# Reshaping a minibinder for a fungal WSC domain

The binder covers a surface made mostly of loops, with a few strand residues, where exposed aromatic rings lie among polar and charged side chains. This surface belongs to a WSC domain-containing protein from Sordariomycetes, and the binder is a 63-residue minibinder that meets it with two helices. All structures here are computed, and every effect on binding is a prediction drawn from them, not a measurement.

Target sequence: MGPSVSLLLQLLLFIPIVHATNATVSVYDDSKKYKYDGCYNETTQVPGSADTRALGGGIEESLPGQMTVPTCLAFCGNGNTEYRYAGLEWSRECWCAQTLSGIAEKLDDTACNYPCEGDNTTACGGSLKLTVYRVSLASGLSIPGLFTLVSTGLVMMTMML

Starting binder: QQTQAQNEANRIRAQQQVLELVKKAEEIFKNGGSFAEVKALDEKAREIEKQQRQRRRRQQQQQ

The predicted pose of the binder on its target:
């Protein structure tokens, strides 16, 4: 199965699996505040879990025709409460929460293959599946004190050597 | 008033309906089928899920 096999199948069979309206989406990962964490199952229908949501206890919104990942991340991160997790489900829903449920299981990234209704090039979860993001504290460029300490230490070392 | 056994059976039946609709929607989507049909199945599954939540809230309030 070489790199051109997918192209050959497209030419030989004309099967909609290559040119279907459901083209492969990509994971949005251009936010500085939130980092892609993974694709997770929604837990409301897991046998024995009853009502437990993967991203529960926070807020949610549905934006039919308009939902995008950046919109969801802004909704979860730019209000009065900054939520630690943001998740896209069902192409149009945004779920914000402080915790990801311990019964949620990480799936292969391709399981979250529904396009966002406001941007059909990016993944917005799936049917009972969430494309999940987590607040990134690794945006350390916004910590001037840490940068100052490192710079000061380096100069002092050089002067003493 | 329905018994607790009847309520549990109804809950399991609804859960199975949601999972079956979701499975059908996913298969149609993966096979390059109509996204309109996928959405219709997903909307039905979501409506059942909403009804399950409403029943549980009412039962908790009656306890």
């Amino acid at each position: 199965m070489g790199p051109s096999v997918s192209l050959l199948l497209q030419l030989l069979l004309f099967i909609p699996i290559v040119h279907a309206t459901n083209a492969t989406v990509s994971v949005y990962d251009d936010s500085k505040k939130y980092k892609y964490d993974g694709c997770y199952n929604e837990t409301t229908q897991v046998p024995g879990s009853a009502d437990t949501r993967a991203l529960g206890g926070g807020i949610e919104e549905s934006l039919p025709g308009q939902m995008t990942v950046p919109t969801c991340l802004a909704f979860c991160g730019n209000g009065n409460t900054e939520y630690r997790y943001a998740g896209l489900e069902w192409s149009r829903e945004c779920w914000c929460a402080q915790t990801l449920s311990g019964i949620a299981e990480k799936l292969d990234d391709t399981a979250c293959n529904y396009p966002c209704e406001g941007d059909n090039t990016t993944a917005c979860g799936g049917s009972l599946k969430l494309t999940v993001y987590r607040v990134s504290l690794a945006s350390g460029l916004s910590i001037p004190g840490l940068f100052t300490l490192v710079s000061t230490g380096l100069v002092m070392m050089t002067m003493m050597l | 008033q329905q018994t607790q056994a009847q309520n549990e059976a109804n809950r399991i039946r609804a859960q199975q309906q949601v999972l079956e609709l979701v499975k059908k929607a996913e298969e149609i989507f993966k096979n390059g089928g109509s996204f309109a049909e996928v959405k219709a199945l997903d909307e039905k599954a979501r409506e059942i899920e909403k009804q399950q939540r409403q029943r549980r809230r009412r039962q908790q309030q009656q306890q």

Each variant is made from the best design so far and compared with it. Replacements always refer to the binder.

## V22L

What happens when V22L enlarges a side chain in the first helix?

The modelled interface deteriorates. The binder's Val22 rests against the target's Ser127 and Leu128, whereas the leucine variant cannot be placed reliably. The space may suit only a compact side chain.

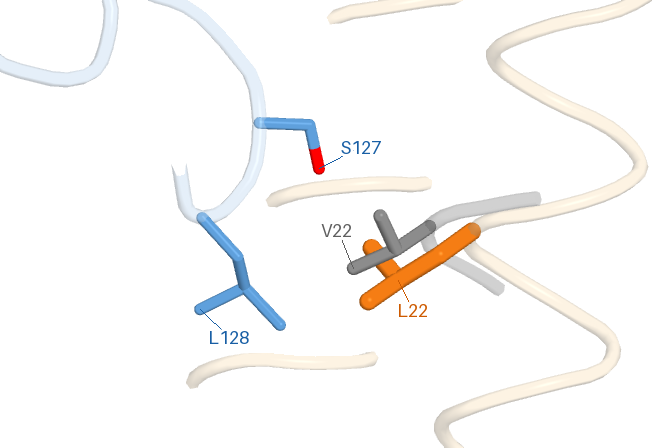
V22L beside the target's Ser127 and Leu128, with the old side chain gray, the new one orange and target residues blue. The close-ups each come from a single predicted structure, whose polar contacts are dashed; the text goes by what most predictions agree on, which may be fewer bonds.

## F29S

How does F29S, a ring exchanged for a small polar group, fare?

It makes the modelled interface deteriorate. The binder's Phe29 lies against the target's Asn22, Asn113, Tyr114 and Pro115, with a backbone hydrogen bond to Asn22. Serine yields no dependable bound structure, plausibly because it covers so little of this patch.

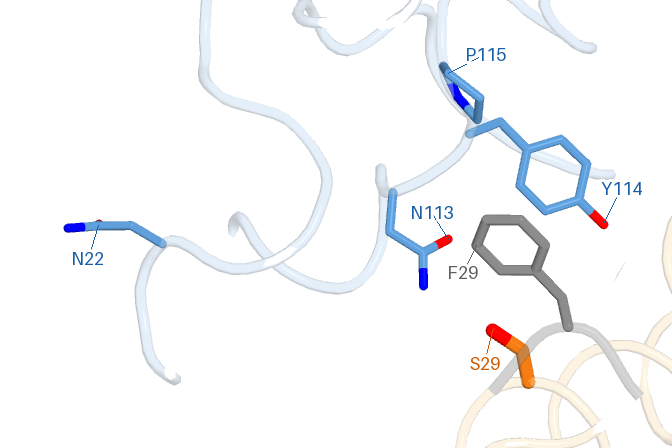
F29S with the target's Asn22, Asn113, Tyr114 and Pro115.

## E26D and V38A

What comes of shortening two side chains with E26D and V38A?

Together they cause the modelled interface to deteriorate. The binder's Glu26 forms a salt bridge with the target's Lys129, and its Val38 touches the target's Tyr114. Shorter side chains might miss either partner, but the variant's placement is uncertain and the two effects cannot be separated.

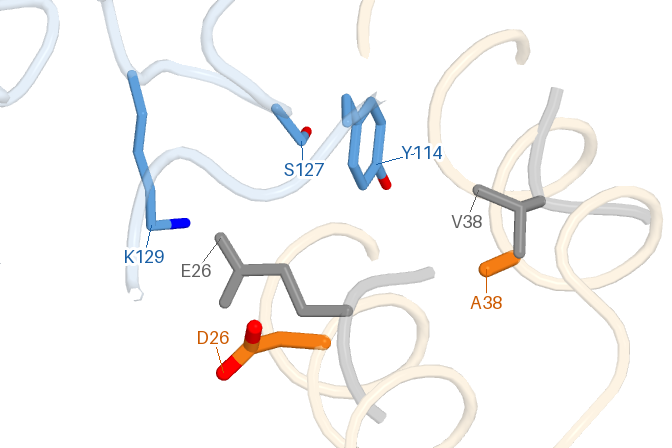
E26D and V38A with the target's Tyr114, Ser127 and Lys129.

## F35W

What does a larger ring, F35W, do in the second helix?

The modelled interface improves, and F35W is carried forward. Tryptophan keeps phenylalanine's contacts with the target's Tyr114 and Pro115 and also reaches Ser91. The binder's Val22 now meets the target's Trp90 too. The broader ring probably covers these loops more fully.

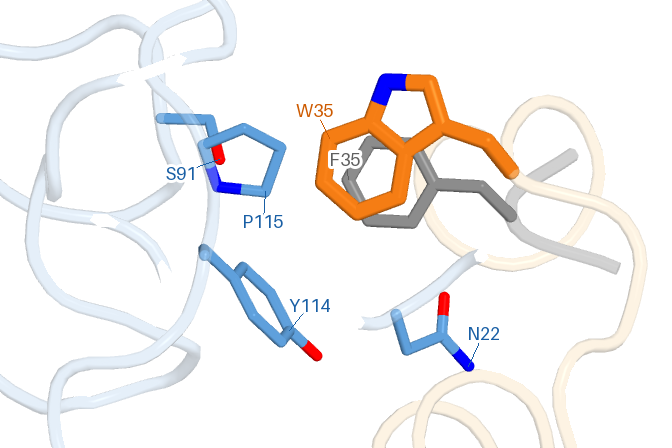
F35W with the target's Ser91, Tyr114 and Pro115.

## Q15D

How does the first helix respond to Q15D?

The modelled interface deteriorates. The binder's Gln15 leans on the target's Gln45 and hydrogen-bonds to its backbone. Aspartate keeps the contact but loses the bond, likely because it is shorter and has no side-chain donor.

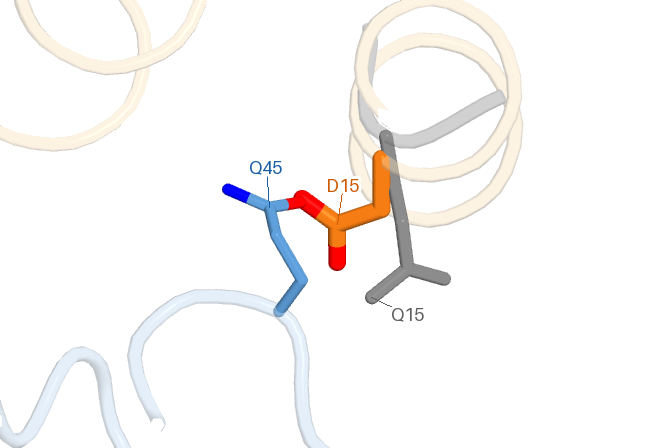
Q15D beside the target's Gln45.

## F29E and K39N

What follows from pairing F29E with K39N?

The modelled interface deteriorates sharply, with no trustworthy placement of the binder. Glutamate puts a charge where the binder's Phe29 covers the target's Asn113, Tyr114 and Pro115. The binder's Lys39 only grazes the target's Arg92 and Glu117, so the lost ring is the likelier cause, though neither replacement is tested alone.

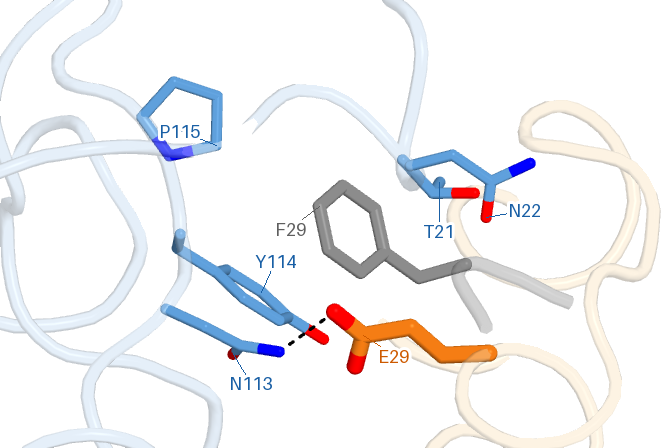
F29E with the target's Asn22, Asn113, Tyr114 and Pro115.

## V22D

What is the effect of a charge introduced by V22D?

Here the modelled interface deteriorates severely. Valine sits against the target's Trp90, Ser127 and Leu128, while aspartate leaves the binding arrangement unresolved. Shielding a carboxylate from water is probably costly here. With V22L, this suggests a need for something both small and nonpolar.

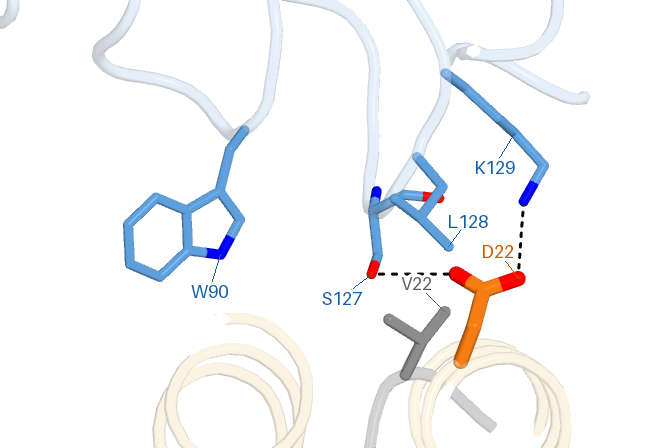
V22D with the target's Trp90, Ser127 and Leu128.

## K39Q

What if K39Q exchanges a charge for a neutral amide?

The modelled interface improves, so K39Q joins F35W. Lysine hardly reaches the target's Arg92 and Glu117, whereas glutamine hydrogen-bonds to Trp90 and Arg92 and rests on Trp90. Removing a positive charge near the target's Arg92 may also help.

Neighbours shift as well. The binder's Glu43 gains contact with the target's Trp90 as its Val22 and Ala45 lose theirs, and its Arg46 gains a salt bridge to the target's Glu89.

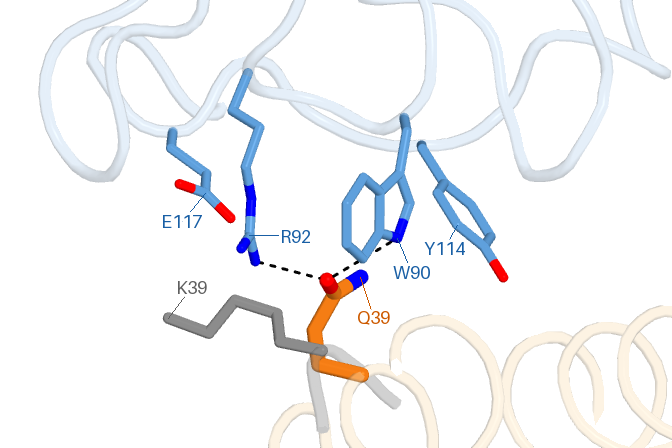
K39Q with the target's Trp90, Arg92 and Glu117.

## R46E

Where does reversing a charge with R46E lead?

The modelled interface deteriorates. The binder's Arg46 lies on the target's Trp90 and forms salt bridges with Glu89 and Glu93, despite the target's Arg53 nearby. Glutamate still touches Trp90 and pairs with Arg92, but sits close to the like-charged Glu93. The binder's Gln39 also loses its hydrogen bond to Trp90. The new pairing apparently fails to offset these losses.

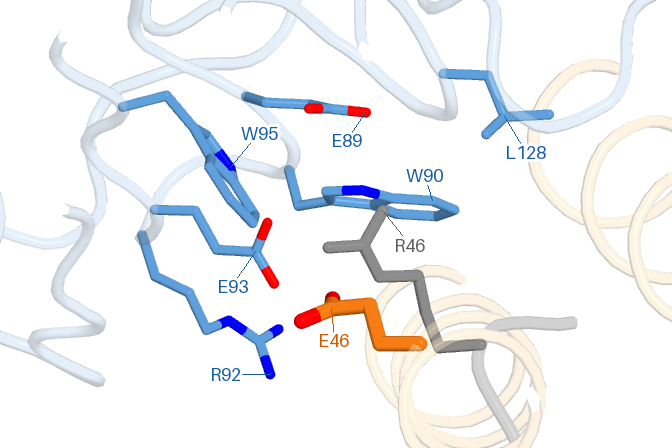
R46E with the target's Glu89, Trp90, Arg92 and Glu93.

## F29L and R46M

How do two nonpolar replacements, F29L and R46M, fare together?

The modelled interface deteriorates markedly. Of the four target residues that phenylalanine touches, leucine retains only Tyr114. Methionine contacts the target's Trp90 and Arg92 but cannot form arginine's salt bridges. The binder's Trp35, Gln39 and Glu43 also lose contacts, and gains elsewhere seem insufficient. Either replacement, or both, could be responsible.

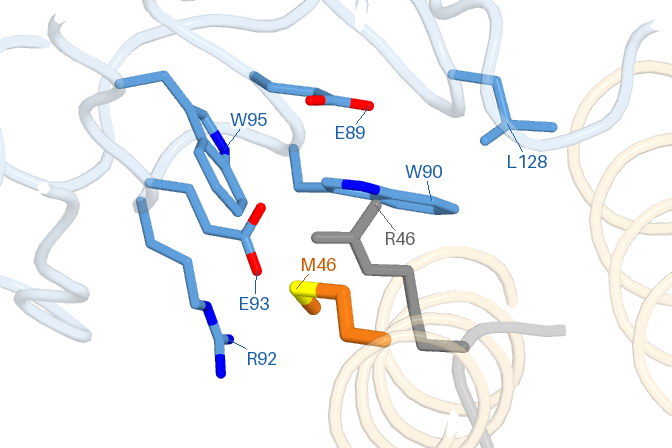
R46M with the target's Glu89, Trp90, Arg92 and Glu93.

## I28L and F29Y

What about the neighbouring pair I28L and F29Y?

With these the modelled interface improves, and both are kept. Binder position 28 has no lasting target contact before or after. Tyrosine preserves the backbone hydrogen bond to the target's Asn22 and the packing against Asn22, Asn113 and Tyr114, but drops Pro115. The contacts do not explain the gain, and neither replacement can be credited alone.

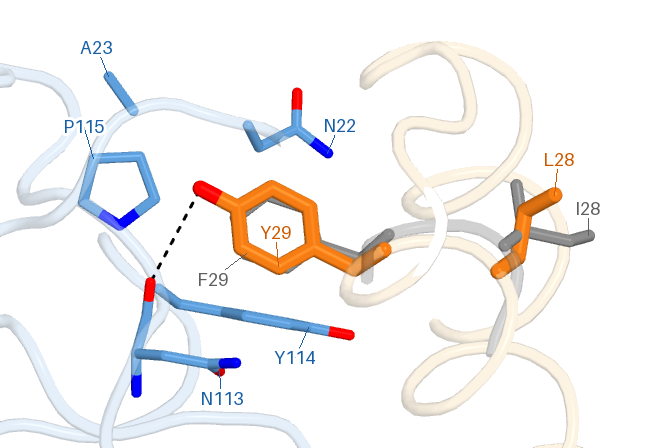
I28L and F29Y with the target's Asn22, Asn113, Tyr114 and Pro115.

## E43M and Q59E

What results from combining E43M with Q59E?

The modelled interface deteriorates. At binder position 43, methionine touches the target's Trp90 just as glutamate does, while position 59 makes no sustained contact in either form. The contacts offer no clear cause.

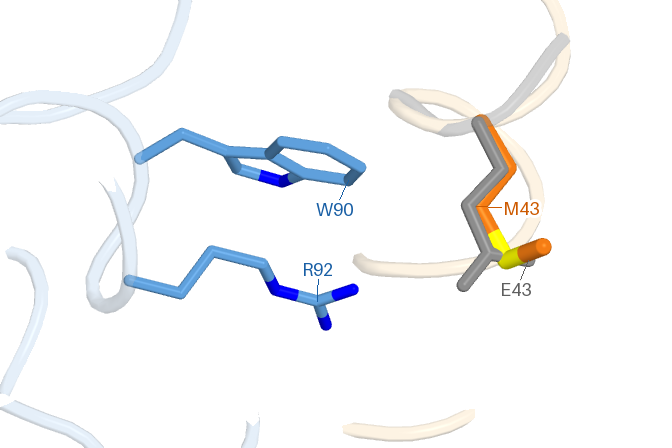
E43M with the target's Trp90 and Arg92.

## R46Q

How does a neutral polar side chain, R46Q, compare with arginine?

The modelled interface deteriorates steeply. Glutamine stays against the target's Trp90, but the salt bridge to Glu93 disappears, and the binder's Glu43 loses its Trp90 contact. All the replacements tried at position 46 remove the positive charge, which suggests that this charge matters.

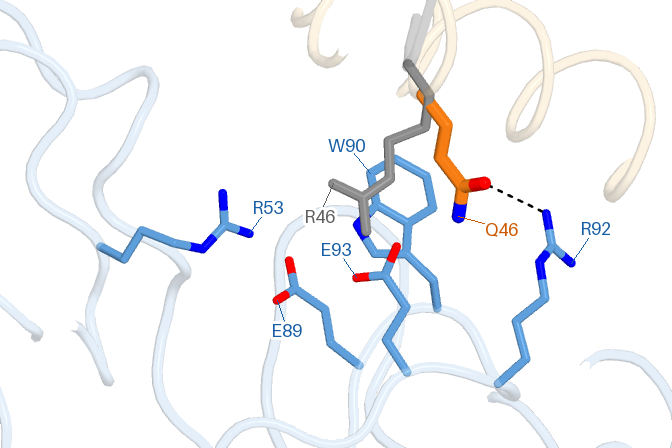
R46Q with the target's Glu89, Trp90, Arg92 and Glu93.

## E43Q

What does E43Q, an acid turned into its amide, do?

The modelled interface stays about the same, and the best design so far retains glutamate. Both side chains touch the target's Trp90, and the binder's Tyr29 picks up contact with the target's Pro115. Negative charge seems dispensable at position 43.

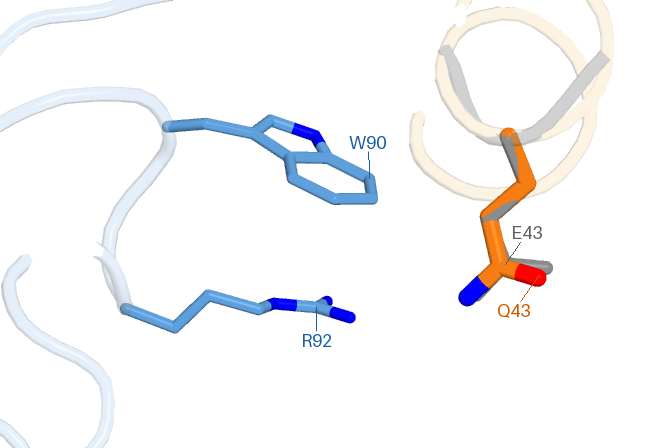
E43Q with the target's Trp90 and Arg92.

## E43M

How does E43M behave by itself?

Alone, it makes the modelled interface deteriorate. Glutamate's contact with the target's Trp90 gives way to no steady contact at all. Since glutamine is tolerated and both methionine variants do worse, this spot near the target's Arg92 may prefer a polar tip.

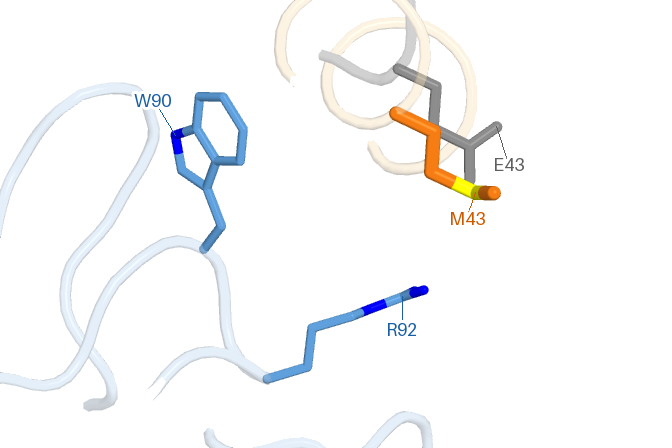
E43M alone, with the target's Trp90 and Arg92.

## Q59E

And what does Q59E do on its own?

The modelled interface is essentially unchanged, and the replacement is not kept. Neither side chain, near the end of the second helix, holds a target contact. This points to E43M as the cause of the earlier pair's decline.

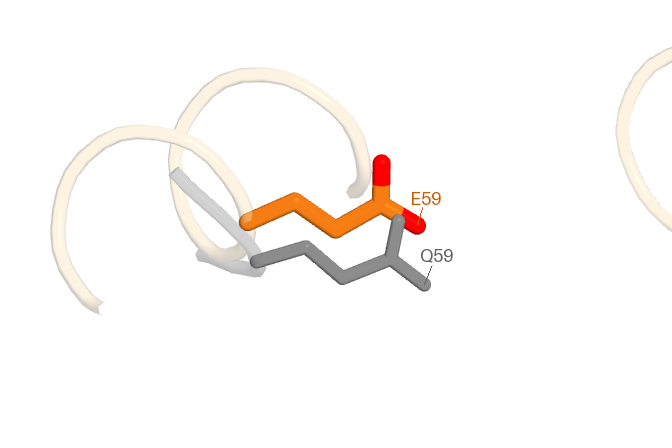
Q59E, with no target residue close enough to be drawn.

## What does this target want from a binder?

The best design overall carries I28L, F29Y, F35W and K39Q. Its modelled interface is greatly improved over the start and is predicted with confidence.

Final binder: QQTQAQNEANRIRAQQQVLELVKKAEELYKNGGSWAEVQALDEKAREIEKQQRQRRRRQQQQQ

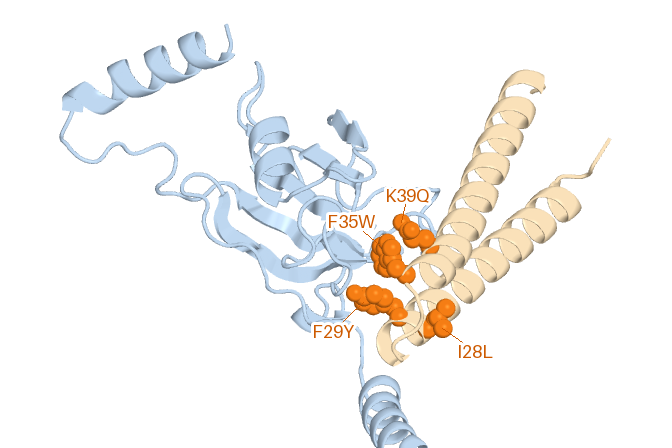
The final complex, with the target pale blue, the binder pale orange and side chains that differ from the start as orange spheres.

The predictions favor aromatic rings at binder positions 29 and 35, around the target's Tyr114 and Pro115. They favor compact valine at 22 against the target's Ser127 and Leu128, glutamine at 15 for the target's Gln45 backbone, and arginine at 46 beside the target's Trp90 and Glu93. Position 43 suits glutamate or glutamine. Glutamine beats lysine at 39, although its new contacts do not persist in the final model.

The binder's Asp42, Glu49 and Arg56 also carry the interface, pairing respectively with the target's Tyr114 and Ser127, Thr44 and Gln45, and Asp51, but no variant tests them.

The predictions argue against leucine or aspartate at binder position 22, aspartate at 15, losing the ring at 29, methionine at 43, removing the positive charge at 46, and shortening Glu26 and Val38 together.